# Designing a minibinder against a Solirubrobacterales acyltransferase

The target is an acyltransferase from Solirubrobacterales, or possibly one domain of it.

Target sequence: MDLRRRIVARRFRSSIERHVRPAAFGAYGSGTVVHPPLHAPRREDVQVGDSTYVLSGAQLLTGGSGGGSTGRITVGSGTYLGRDLTIVAHELVEIGDDVMGSDRLYLADTELIPGPDGPVPSTPRPVRIGAGVFLGTGAMVLPGVTVGARSLVAAGAVVDRDVPPNAVVAGNPARVVRRFDPGAGGWVQPARD

Its binding site spans strands and neighboring loops, and the starting design, an 88-residue helical minibinder, meets it mainly through helices 1 and 5.

Starting binder: MKKFLRFIARFLKDLPEEDLAELIKKLWKTLPDKEQAEELIEKIKEMRKNGDEDILDKFKFHSEENFYDQHQALSEIFSEVFAKDARR

The site offers nonpolar side chains (M100, F134, L152, W187), an exposed tyrosine (Y80) and charged groups (R83, D98, D103, R178). All structures and binding outcomes here come from prediction, and none has been measured. Each step alters the current lead, the best design so far, and is compared with it.

## Helix 5 along F134 and Y80

Step 1 makes the change S75->T in helix 5, where the binder's serine rests against target F134. With this change, the binder ends up binding worse in the prediction and is not kept. The variant has no reliable placement on the target, so its contacts are unknown. Threonine keeps the hydroxyl but adds a methyl group, for which there may be no room.

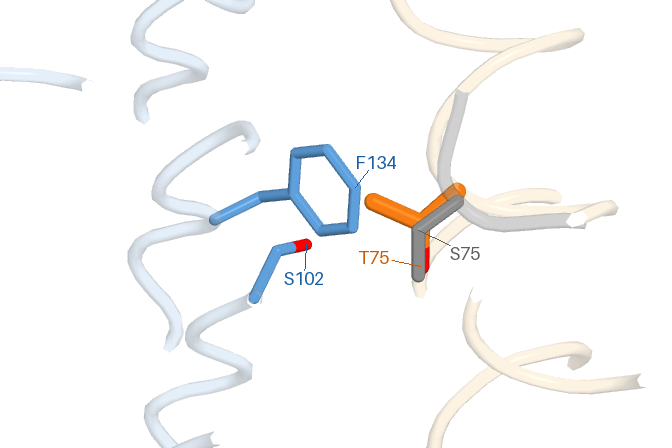
S75->T near target S102 and F134, with the old side chain in gray, the new one in orange and target residues in blue. The close-ups each come from a single predicted structure, whose polar contacts are dashed; the text counts only contacts that most of the models share.

Step 2 tries S75->V at the same contact with target F134. This change appears to compromise predicted binding, and serine stays. Again the complex cannot be modelled with confidence. Valine and threonine differ in polarity, but both branch at the beta carbon, which suggests that the trouble is bulk close to the backbone or a poorer fit to the helix.

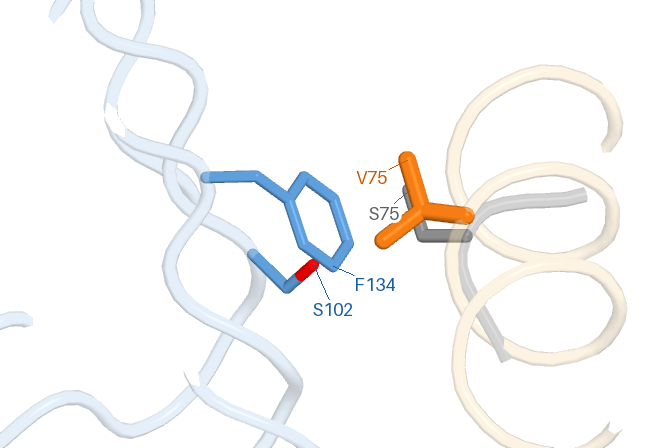
S75->V near target S102 and F134.

Step 3 combines Y68->F/V81->Y/A83->G. Binder Y68 lies against target L55, V81 makes a backbone hydrogen bond to R178, and A83 grazes A154, V168, A170 and V177. Predicted binding by this variant falls far behind that of the current lead. No dependable pose emerges. A lost hydroxyl, an added ring and a glycine that may loosen the helix are all possible causes, and this step cannot separate them.

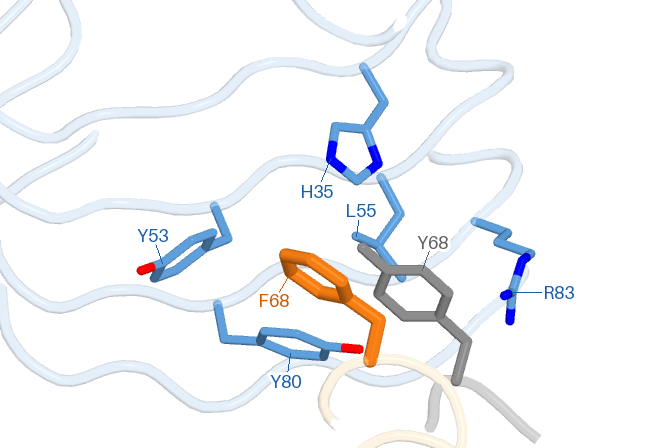
Y68->F with target H35, Y53, L55, Y80 and R83.

Step 4 introduces H71->I, replacing a binder histidine that leans on target Y80. Carrying this change, the binder is expected to attach more firmly, and it becomes the current lead. Isoleucine keeps the Y80 contact and binder Y68 now reaches that ring too, while binder R10 leaves target R150. A nonpolar side chain probably covers the tyrosine better than a polar imidazole does.

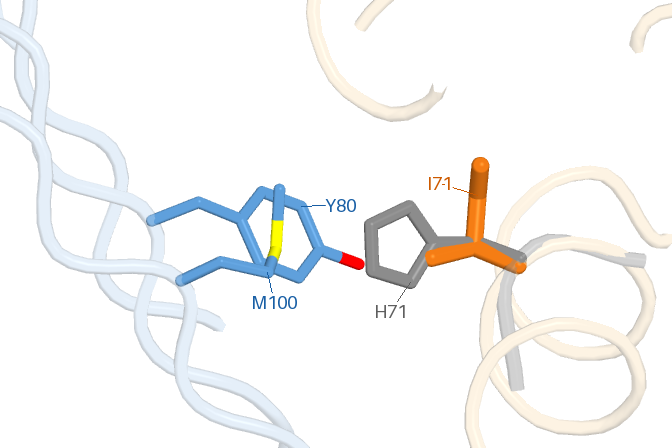
H71->I with target Y80 and M100.

## Helix 1 from D98 to W187

Step 5 makes the change F7->T. The binder's phenylalanine lies across target M100, G132, V133 and F134. The binder ends up with far better predicted binding, and the change is carried forward.

T7 still touches M100 and adds a hydrogen bond to the backbone of target D98. Binder R10 trades its hydrogen bond to the G132 backbone for a salt bridge with D98. Near the binder's C terminus, K84 gains a backbone hydrogen bond to target Q189, and R87 meets R192. The small polar side chain likely lets helix 1 settle where it can pair with D98, an apparently better arrangement than the ring's broader packing.

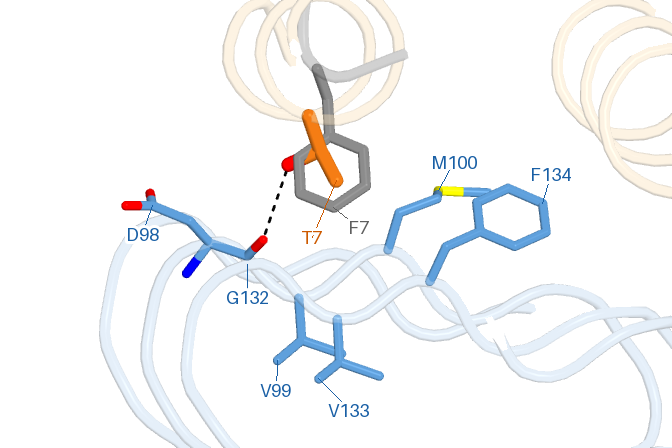
F7->T with target D98, M100, G132, V133 and F134.

Step 6 places aromatic residues at several sites with F4->W/R10->F/D19->W. Binder F4 touches target M100, while R10 and D19 form salt bridges with D98 and R178, respectively. In the predictions, the combination appears to compromise binding severely and is dropped.

W4 contacts target Y80 and M100 and forms a backbone hydrogen bond with G78. F10 lies against R150 and W187, and W19 against R178. Both salt bridges are gone, as are the backbone hydrogen bonds from binder V81 and K84. The added packing plausibly fails to repay these polar losses, though no single change can be blamed.

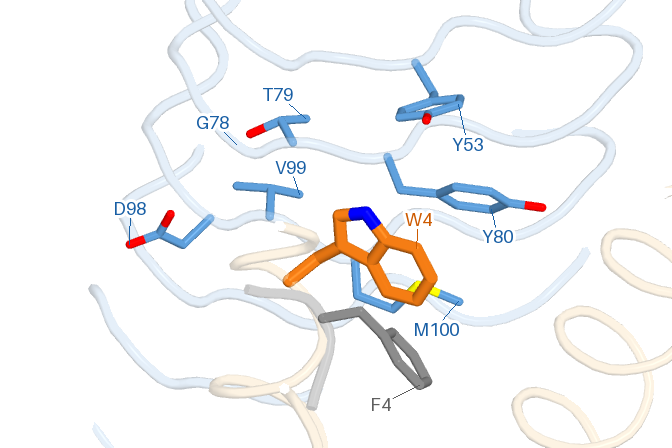
F4->W with target Y53, G78, Y80 and M100.

Step 7 tests F11->M/D14->N/I71->V. Binder F11 nestles among target F134, R150, S151, L152 and W187. D14 touches F180 and shares a backbone hydrogen bond with W187, and I71 covers Y80. Computed binding by this variant trails that of the current lead by a wide margin.

The binder shifts on the target. M11 retains L152 and W187, with a backbone hydrogen bond to the latter, N14 moves to G185 and G186, and V71 stays on Y80. Binder T7 and R10 both lose D98. Helix 1 may depend on the ring at position 11 to hold its place, but the accompanying changes leave this uncertain.

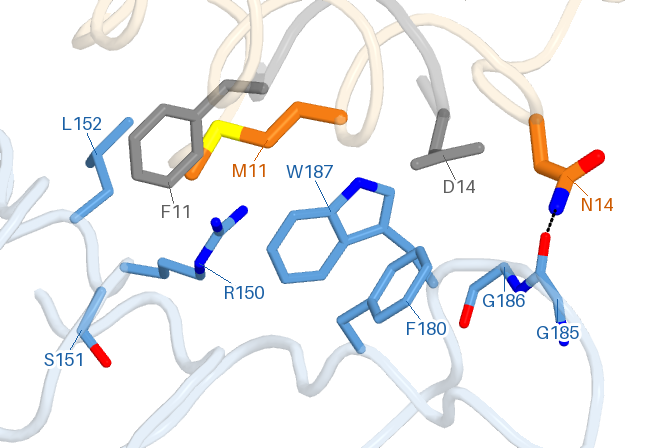
F11->M and D14->N with target L152, F180, G185, G186 and W187.

Step 8 applies F4->M/T7->Y/F11->L. Binder F4 and T7 both touch target M100, T7 bonds to the D98 backbone, and F11 occupies the patch around L152 and W187. With these changes, the binder is predicted to attach much less firmly, so the current lead stands.

The pose moves here too. M4 contacts target Y80 and M100, Y7 turns to G132 and R150, and L11 keeps only W187. Helix 5 picks up contacts, but the R10 salt bridge is lost, and binder D14 and P16 let go of W187. A ring at position 7 and a smaller residue at 11 could each displace helix 1.

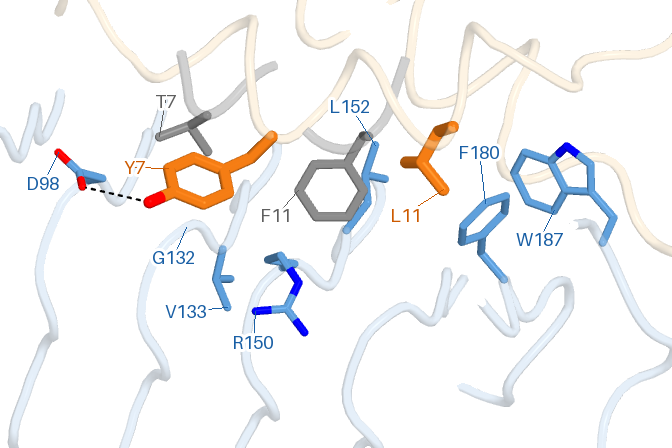
F11->L and T7->Y with target D98, G132, R150, L152 and W187.

## Helix 5 from D103 to R178

Step 9 makes the change Q72->S. The binder's glutamine rests on target D103 and forms hydrogen bonds to its backbone and to T137. The binder ends up binding worse in the model, and glutamine is retained. Serine bonds to D103 but no longer reaches T137, and the distant R10 salt bridge and the K84 and R87 contacts also disappear. Glutamine's length and amide group probably allow it to bridge the two target loops.

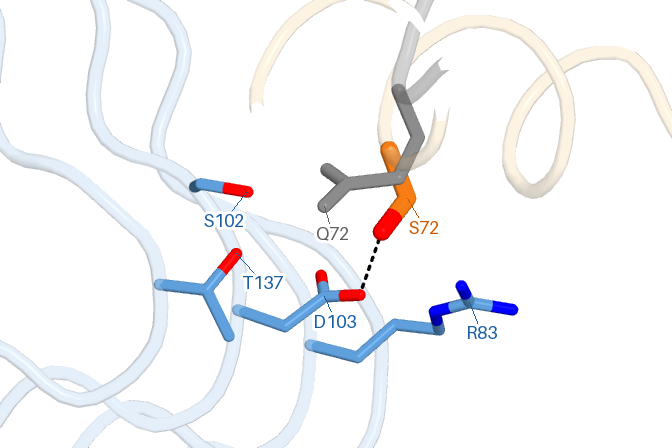
Q72->S with target R83, S102, D103 and T137.

Step 10 combines E76->D/F82->M/A83->S. Binder E76 only brushes target T137, and A83 makes light contact with A154, A170 and V177. F82 sits against L152 and W187 and has a backbone hydrogen bond to R178. The set appears to boost predicted binding and becomes the current lead.

D76 now forms a hydrogen bond to T137, M82 preserves the phenylalanine's contacts, and S83 remains marginal. Binder R87 loses target R192. The shorter acid may be better placed for the threonine hydroxyl, but the gain can only be credited to the changes as a group.

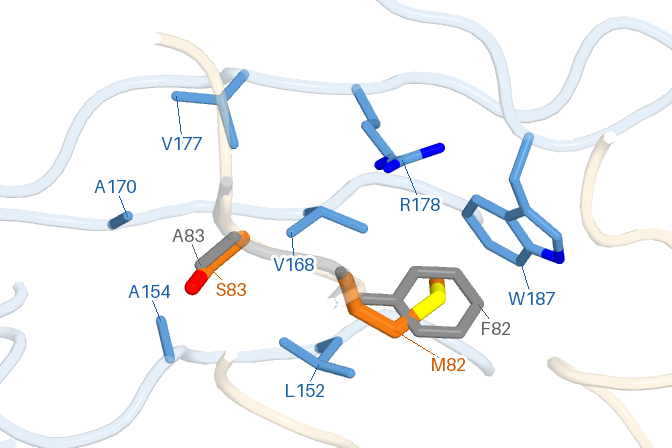
F82->M and A83->S with target L152, A154, V177, R178 and W187.

## The aromatic patches and the C-terminal loop

Step 11 tests I8->H/F11->V/A86->P. Binder I8 touches target F134, F11 contacts F134, S151, L152 and W187, and A86, in the C-terminal loop, has no stable partner. Predicted binding by this variant is far below that of the current lead. Its position on the target is too uncertain for contacts to be read, although weaker nonpolar packing around F134 is a reasonable suspicion.

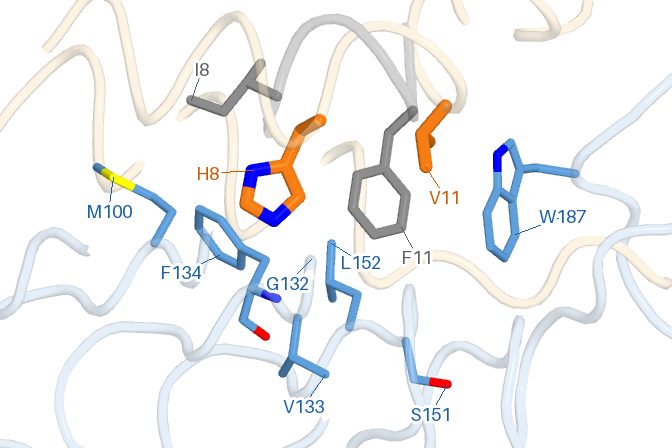
F11->V and I8->H with target M100, F134, L152 and W187, the variant being laid onto the earlier design's pose.

Step 12 introduces Y68->I, where the binder's tyrosine spans target H35, L55 and Y80. Carrying isoleucine, the binder is expected to attach less firmly, and tyrosine stays. I68 touches L55 and R83 but misses H35 and Y80, while binder I8 gains M100. The long, flat tyrosine seems to reach ring partners that a compact side chain cannot.

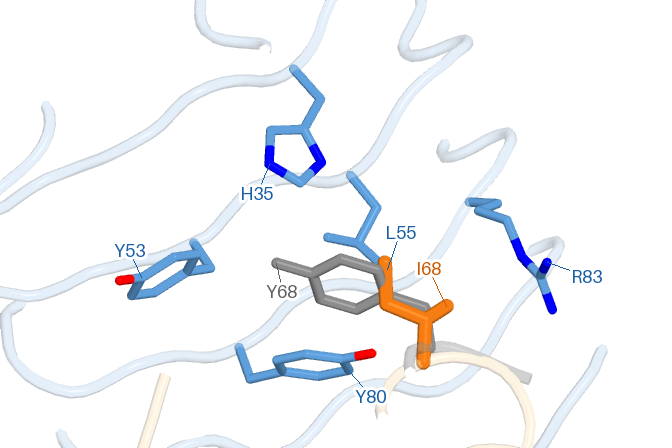
Y68->I with target H35, L55, Y80 and R83.

Step 13 takes A86->P alone, at the loop position with no lasting target contact. In the prediction, the binder ends up binding about as well as before, and the change is not adopted. Proline settles against target Q189, but this peripheral contact evidently adds little. It is therefore unlikely to explain step 11 by itself.

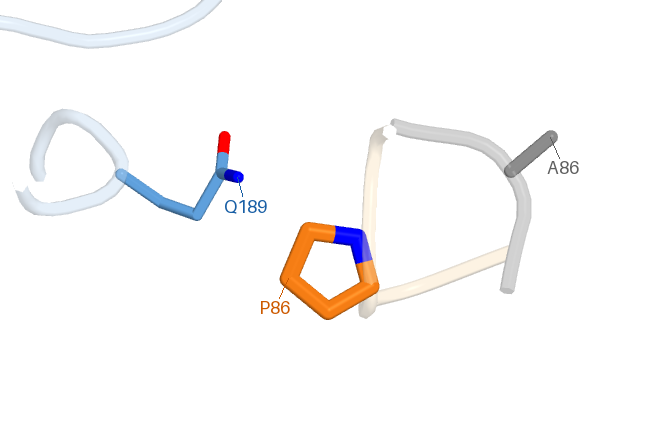
A86->P beside target Q189, with the old binder laid onto the new pose.

Step 14 isolates I8->H, replacing the binder isoleucine that lies against target F134. The change appears to compromise predicted binding greatly and is discarded. Histidine still touches F134, but binder F11 loses that residue and D14 loses its backbone hydrogen bond with W187. A polar ring in this nonpolar spot probably disturbs the seating of helix 1, and it could account for much of step 11.

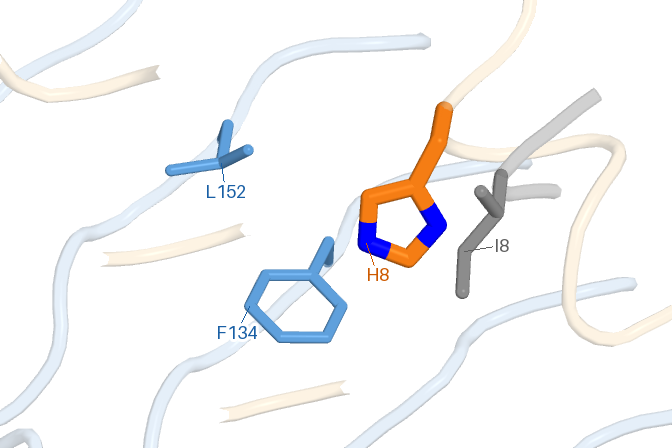
I8->H with target F134 and L152.

Step 15 isolates F11->V, removing the ring that contacts target F134, S151, L152 and W187. Modelled binding by this variant trails that of the current lead, which is retained. Valine reaches only W187, binder I8 moves from F134 to M100, and R10 exchanges its D98 salt bridge for contact with R150. Together with the methionine and leucine variants, this suggests that phenylalanine spans the patch in a way these aliphatic side chains do not.

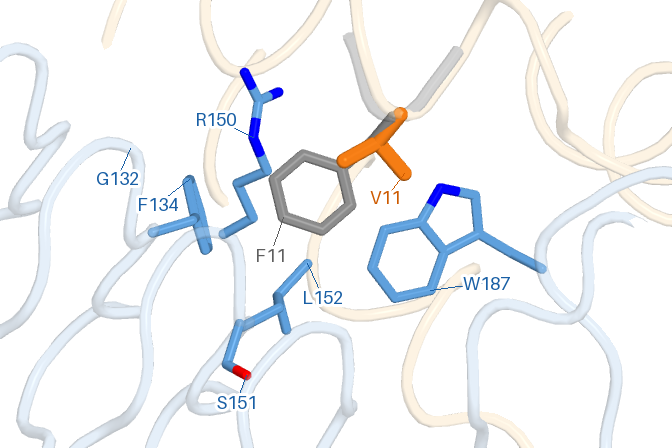
F11->V with target F134, R150, S151, L152 and W187.

## What the site asks of a binder

The best design overall comes from step 10 and carries F7->T/H71->I/E76->D/F82->M/A83->S. Its predicted binding is far better than that of the starting design, and its interface is modelled with confidence.

Final binder: MKKFLRTIARFLKDLPEEDLAELIKKLWKTLPDKEQAEELIEKIKEMRKNGDEDILDKFKFHSEENFYDQIQALSDIFSEVMSKDARR

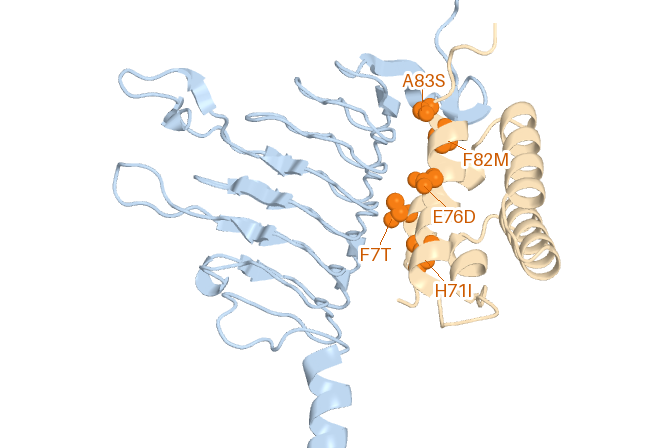
The whole final complex, with the target in pale blue, the binder in pale orange and side chains that differ from the start as orange spheres.

On helix 1, the predictions favor a nonpolar isoleucine at position 8 against target F134 and a phenylalanine at 11 reaching from F134 to L152 and W187. Beside them, a small hydroxyl-bearing residue at 7 and an arginine at 10 engage target D98.

On helix 5, they favor tyrosine at 68 and isoleucine at 71 around target Y80, a glutamine at 72 bridging D103 and T137, and a small, unbranched serine at 75. D76, M82 and S83 are supported only as a set. The model also retains salt bridges from binder D19 to target R178 and from D69 to R83, along with backbone hydrogen bonds from positions 81 and 82 to R178, though none is tested alone.

The predictions argue against a bulky ring at 7, histidine at 8, beta branching at 75 and shorter side chains at 11, 68 or 72. Less directly, they also discourage giving up salt bridges for extra aromatic packing.